Nanobody design against a DUF3024 domain-containing protein

The starting design was a 121-residue nanobody that sat with all three of its CDR loops against the target, a DUF3024 domain-containing protein. All structures and binding outcomes here are computed predictions, with no experimental measurements behind them.

Target sequence: MAFNDLEFHAVKKEVEAFVESRRPPVHIRPELDVAYKIDDQTIEILEVRPQWNGEPGEKMEHATAKITYVRSQKAWNVYWMRASLKWELYERAKTLGDALEIVRADQHGCFFG

Starting nanobody: DVQLVESGGGLVQPGGSLRLSCAASGFKISLYPMGWFRQAPGKEREFIGSIGAYGGDTFYAVSEKGRFTISRDNSKNTLYLQMNSLRPEDTAVYYCAARILLGSREYYDYWGQGTLVTVSS

Predicted structure:
Amino acid sequence: MAFNDLEFHAVKKEVEAFVESRRPPVHIRPELDVAYKIDDQTIEILEVRPQWNGEPGEKMEHATAKITYVRSQKAWNVYWMRASLKWELYERAKTLGDALEIVRADQHGCFFG
Amino acid sequence: DVQLVESGGGLVQPGGSLRLSCAASGFKISLYPMGWFRQAPGKEREFIGSIGAYGGDTFYAVSEKGRFTISRDNSKNTLYLQMNSLRPEDTAVYYCAARILLGSREYYDYWGQGTLVTVSS
Repeated sequence: MAFNDLEFHAVKKEVEAFVESRRPPVHIRPELDVAYKIDDQTIEILEVRPQWNGEPGEKMEHATAKITYVRSQKAWNVYWMRASLKWELYERAKTLGDALEIVRADQHGCFFG
Repeated sequence: DVQLVESGGGLVQPGGSLRLSCAASGFKISLYPMGWFRQAPGKEREFIGSIGAYGGDTFYAVSEKGRFTISRDNSKNTLYLQMNSLRPEDTAVYYCAARILLGSREYYDYWGQGTLVTVSS
């Protein structure tokens, strides 16, 4: 079940704050930026770069972390991207804030390193 | 075309230090995650550590225990590996690598040719 309007607003606010804290300076952003997507109960944290060997202006996005809220467990599952291009569970957190901190800390270099 | 060229390898005595360089061309190293690896004769290639894209942190394999430091100089487009307190078991070919095409930390797309480090008395 997707986030309701109140949940979505709260989630969006937290995720936007996290993403803003990771964004490079404005002049670097045409070459490297950080963004997010929210779909249903899933958040993807994205790195955005010019498309490799693409036309000027084309961008590519790499999802570096995925966070999914599981209502039945009241938990936020944090996933990382494996070489197979499949998401694997990294850790479960009790709150969105804890999930975002796991991604920020990146203790094992799974998300940004 | 992407090219990575390691240099700075050579013969060093136990306890000594070396700084390896990885000169990159065809891309800006500040914009992509990069890593250092090594391969001793008869052994599998071993991860040493990595550095994330702009604003990203460094990560090290636990086995290095603080003897190695990764850095980069964006103005020279060069990645470095500072190696201290070298031991005979550090003898290996050292490689730098870049992750450009895939968003997974496990897969490096481009690799240098390697530079040999020999630690011997």

Residues are numbered sequentially along each chain, not by an antibody scheme. The binder's Val2, Phe27, Tyr32, Ile100 and Leu101 gathered around target Trp52, while Lys28 and Leu31 in CDR1 met target Glu31. In CDR2, Tyr54 rested on target Pro24 and Pro25, and Phe59 lay along the target loop from Asp106 to Gly113. CDR3 residues 104 to 106 engaged the target from Trp80 to Ala83. Each candidate was made from, and compared with, the working design, meaning the best one so far.

The first candidate was S104F, and its predicted hold on the target was looser. The binder's Ser104 had hydrogen-bonded to the backbone of target Met81, Arg82 and Ala83. Phenylalanine lay against those residues and target Leu85 but made none of the bonds, suggesting that a bulky ring suited this stretch of backbone poorly.

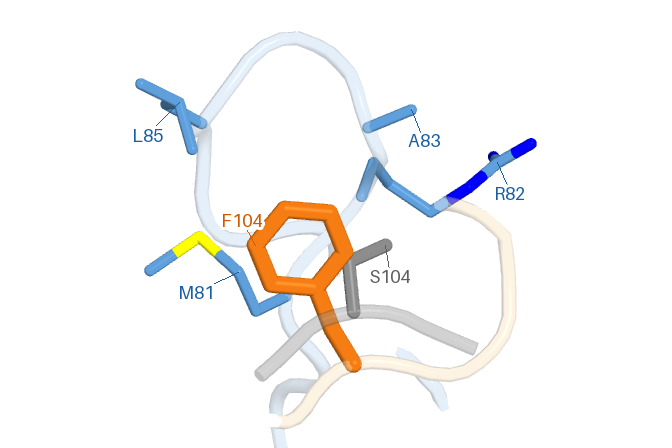
S104F beside target Met81, Arg82, Ala83 and Leu85, with the old side chain gray, the new one orange and target residues blue. In every panel, a dashed line is a polar contact in that particular model; the text counts only contacts that most of the models share.

For this binder, L31Y+E106H was predicted to hinder binding severely. Binder Leu31 had touched target Glu31, and binder Glu106 had formed a salt bridge with target Arg82. The candidate could not be placed reliably on the target, so its new contacts were unknown. Losing the salt bridge was a plausible cost, but the two mutations could not be judged separately.

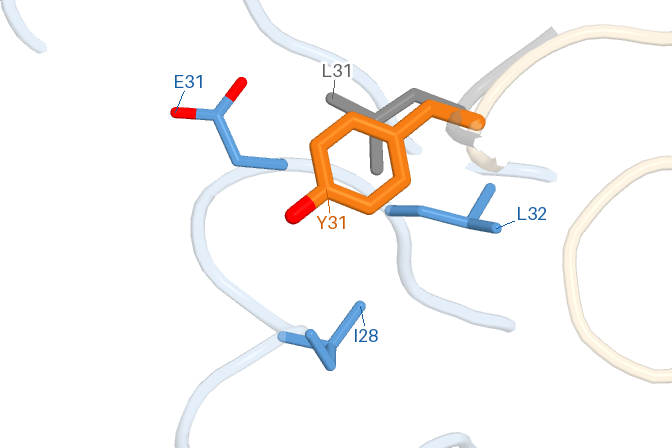
L31Y with target Ile28, Glu31 and Leu32.

With K28H+S104W, binding was expected to fall far below that of the working design. Histidine lost the salt bridge from binder Lys28 to target Glu31 and found no lasting partner. Tryptophan leaned on target Met81 and Leu85 without the serine's hydrogen bonds, and binder Tyr32 came away from target Trp52. Either mutation could have contributed.

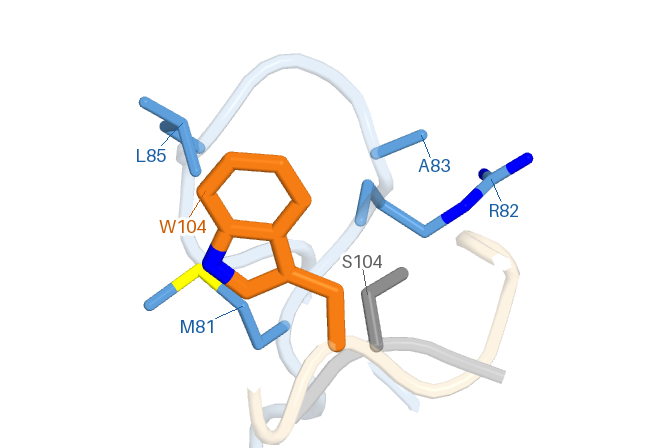
S104W with target Met81, Arg82, Ala83 and Leu85.

L101N probably made no real difference to predicted affinity. The leucine had rested on target Trp52 and made a backbone hydrogen bond to target His62, whereas asparagine held no consistent contact. Binder Ser104 picked up a contact with target Arg82. The leucine seemed dispensable, perhaps because several other binder residues still covered the target's tryptophan.

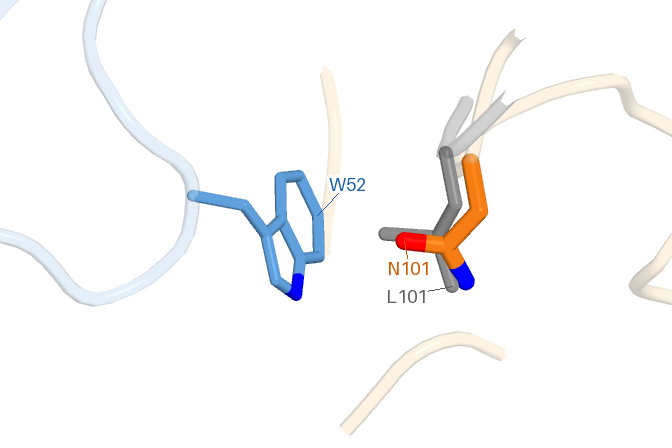
L101N with target Trp52.

Introducing G103R left modelled binding about where it had been. Glycine had only grazed target His62, Ala63 and Met81, and arginine likewise just brushed target Met81 and Leu85. Binder Ser104 lost its hydrogen bonds to target Arg82 and Ala83. The position appeared to tolerate a long side chain without making much use of it.

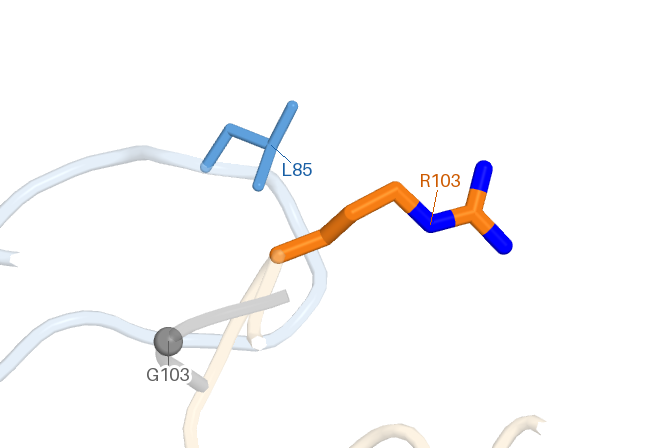
G103R near target Leu85, with the old binder laid onto the new pose.

After S104G, the predicted hold was neither tighter nor looser. The serine's hydrogen bonds disappeared, but the backbone of binder Arg105 now bonded to that of target Met81 and Ala83, among other small shifts. Glycine may have let the loop settle close enough to compensate, which would make small size more important here than the hydroxyl.

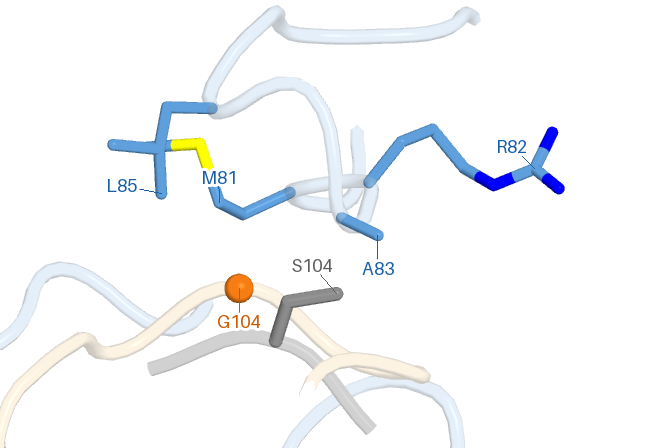
S104G with target Met81, Arg82, Ala83 and Leu85.

L31E+F59H greatly hindered binding in the prediction, and no trustworthy pose emerged. Judging from the earlier arrangement, the binder's new glutamate would have faced the like charge of target Glu31, and histidine would have offered a smaller, more polar ring to the target loop around His108. Both explanations remained conjecture.

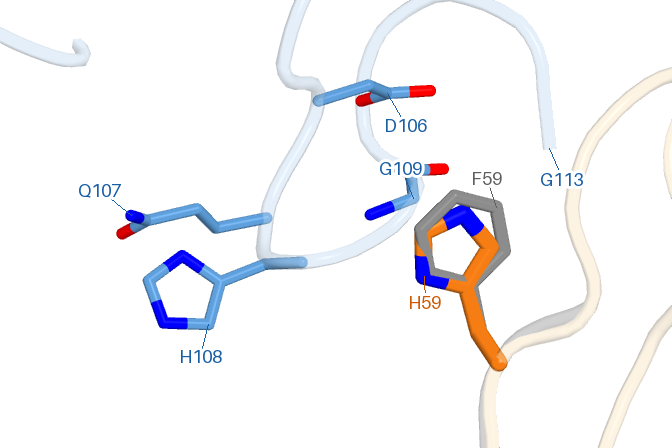
F59H with target Asp106, Gln107, His108, Gly109 and Gly113, the candidate laid onto the earlier design's pose.

With A53Y, binding was expected to decrease relative to the working design. Alanine had scarcely reached target Leu32, Arg49 and Phe112. Tyrosine pressed against target Leu32, Glu47 and Phe112 and hydrogen-bonded to the glutamate. However, binder Tyr32 lost target Trp52, and binder Ser50 and Phe59 lost target Gly113, as though the ring had made room by displacing its neighbours.

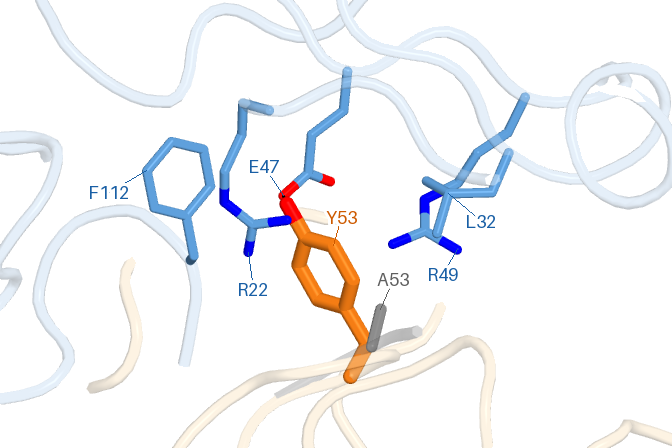
A53Y with target Arg22, Leu32, Glu47, Arg49 and Phe112.

The computed verdict on L31R was a probable loss in affinity. Arginine kept the leucine's contact with target Glu31 and its backbone hydrogen bond to target Arg49, and added a salt bridge to that glutamate. These contacts did not explain the decline, and the starting sequence remained the working design.

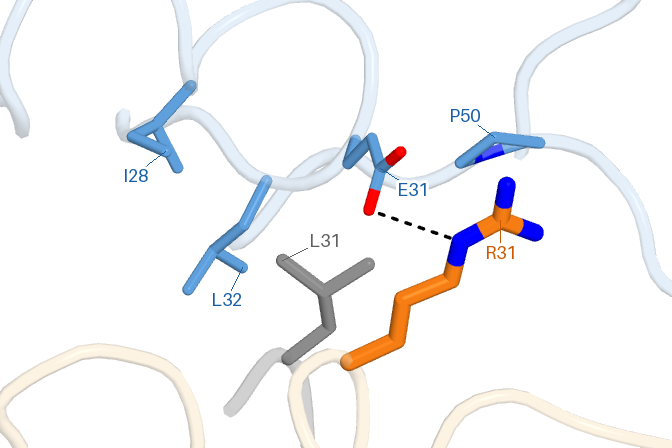
L31R with target Ile28, Glu31, Leu32 and Pro50.

Introducing G55F+G103R raised predicted binding, and this candidate became the working design. Binder Gly55 had lacked a stable contact, whereas phenylalanine lay against target Arg22, whose flat charged group can pair well with an aromatic ring. Binder Arg103 again only skimmed the target, while binder Ser50 and Ser104 each lost a hydrogen bond. Since G103R alone had been neutral, the gain probably came from G55F, by itself or in concert with the arginine.

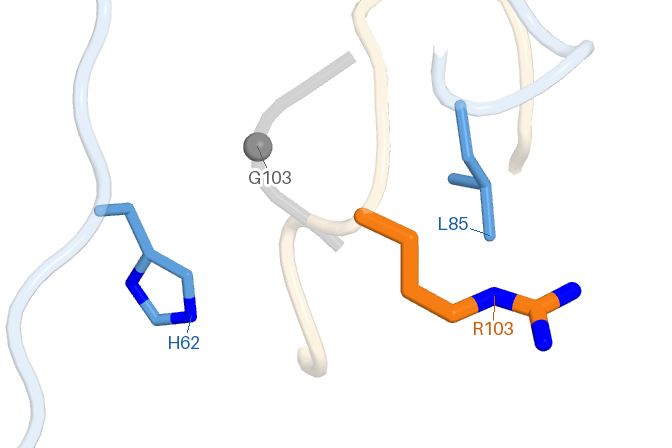
G103R with target His62 and Leu85.

The next mutation was R105P, and the modelled hold was tighter, so it was carried forward. Proline touched target Trp80 and Cys110, just as arginine had. Binder Ser104 gained hydrogen bonds to the backbone of target Met81 and Arg82, and binder Ser50 recovered its bond to target Gly113. Proline restricts the backbone and may have steadied CDR3 in a shape suited to the target.

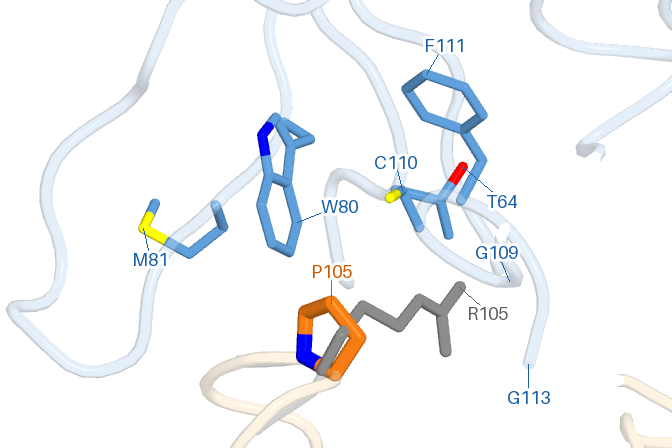
R105P with target Trp80, Met81, Cys110 and neighbouring residues.

For this binder, L101W+S104W was predicted to weaken binding sharply. Binder Trp101 kept the leucine's contact with target Trp52, but binder Val2, Phe27 and Tyr32 all lost theirs. Binder Trp104 lay on target Arg82, Ala83 and Leu85 without the serine's hydrogen bonds. Crowding at either site, or both, could have been responsible.

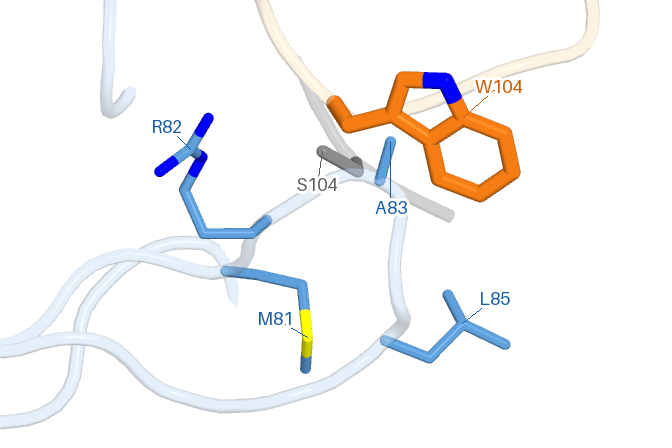
S104W with target Met81, Arg82, Ala83 and Leu85.

With Y54F+S104R, binding was expected to drop below that of the working design. Phenylalanine preserved the tyrosine's contacts with target Pro24, Pro25 and Ile28. Arginine retained only the bond to target Ala83 from the serine's network, and binder Pro105 moved from target Trp80 toward Arg82. That pointed toward bulk at position 104, although a cost from removing the tyrosine hydroxyl could not be excluded.

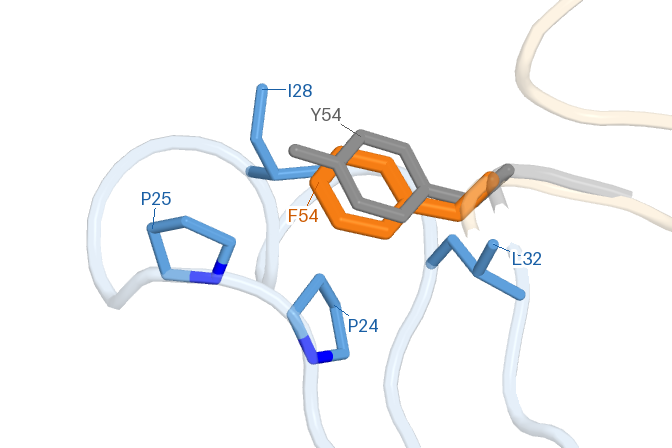
Y54F with target Pro24, Pro25, Ile28 and Leu32.

E106N read as a probable loss in predicted affinity. Glutamate had fitted against target Trp80, Arg82 and Ala83, forming a salt bridge with the arginine and a hydrogen bond to the alanine's backbone. The shorter, uncharged asparagine hardly reached the target, and binder Ser104 lost its bonds to target Met81 and Arg82. The glutamate's charge and reach seemed to anchor this part of CDR3.

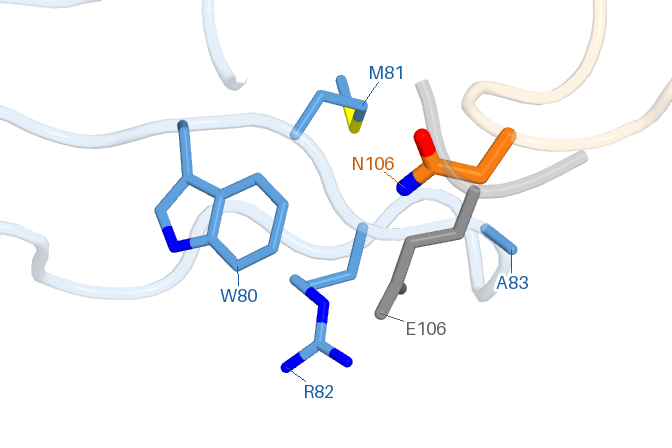
E106N with target Trp80, Met81, Arg82 and Ala83.

Introducing Y32L+I100V lowered computed binding. Leucine kept the tyrosine's contact with target Arg49 but not with target Trp52. Valine still touched that tryptophan, as isoleucine had, while binder Phe27 no longer did. Together, the smaller side chains probably left the target's ring less well enclosed.

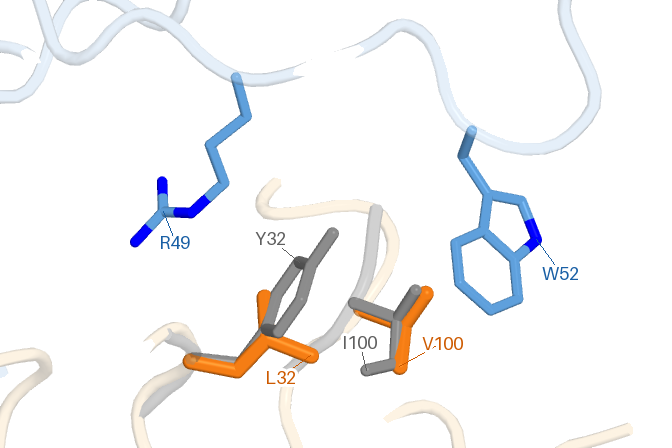
Y32L+I100V with target Arg49 and Trp52.

After F59W, the predicted hold on the target was tighter, and the mutation was kept. Tryptophan retained the phenylalanine's contacts with target Asp106, His108, Gly109 and Gly113, reached target Phe112, and hydrogen-bonded to the backbone of target Asp106. Its broader ring and NH donor apparently outweighed the loss of binder Ser50's bond to target Gly113 and binder Asp57's salt bridge with target Arg22.

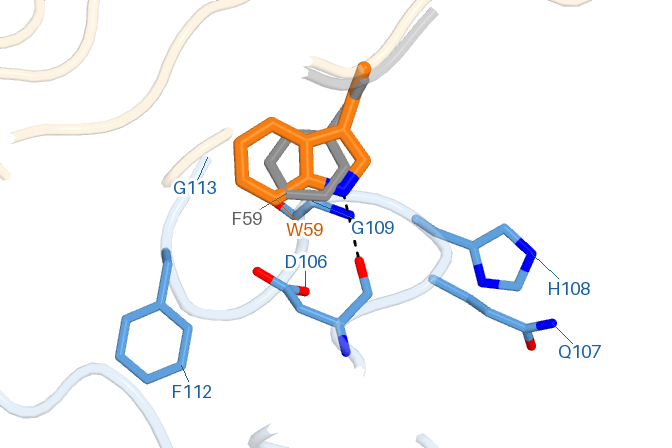
F59W with target Asp106, Gln107, His108, Gly109, Phe112 and Gly113.

The best design overall carried G55F+F59W+G103R+R105P. It was predicted to bind far better than the starting nanobody, and its interface was modelled with confidence.

Final nanobody: DVQLVESGGGLVQPGGSLRLSCAASGFKISLYPMGWFRQAPGKEREFIGSIGAYFGDTWYAVSEKGRFTISRDNSKNTLYLQMNSLRPEDTAVYYCAARILLRSPEYYDYWGQGTLVTVSS

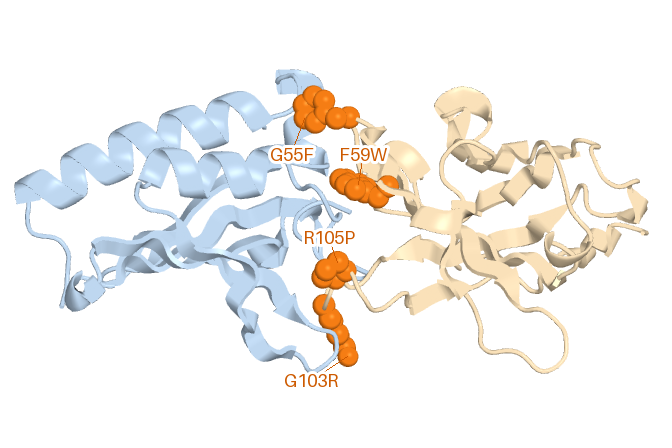
The whole final complex, with the target pale blue, the binder pale orange and the side chains that differ from the start as orange spheres.

Overall, the predictions favored aromatic side chains in the binder's CDR2: Trp59 to cover and hydrogen-bond to the target loop beginning at Asp106, Phe55 against target Arg22, and the retained Tyr54 on target Pro24 and Pro25. In CDR3 they favored a small residue at 104, proline at 105 against target Trp80 and Cys110, and glutamate at 106 to pair with target Arg82. They also favored keeping binder Phe27, Tyr32 and Ile100 around target Trp52, and binder Lys28 and Leu31 beside target Glu31, although much of that evidence came from paired mutations. The binder tolerated asparagine at 101 and arginine at 103. The predictions argued against bulky side chains at binder position 104, tyrosine at 53, arginine at 31 and losing the acid at 106. Added contacts were no guarantee of a predicted gain, particularly when the cluster around target Trp52 loosened in exchange.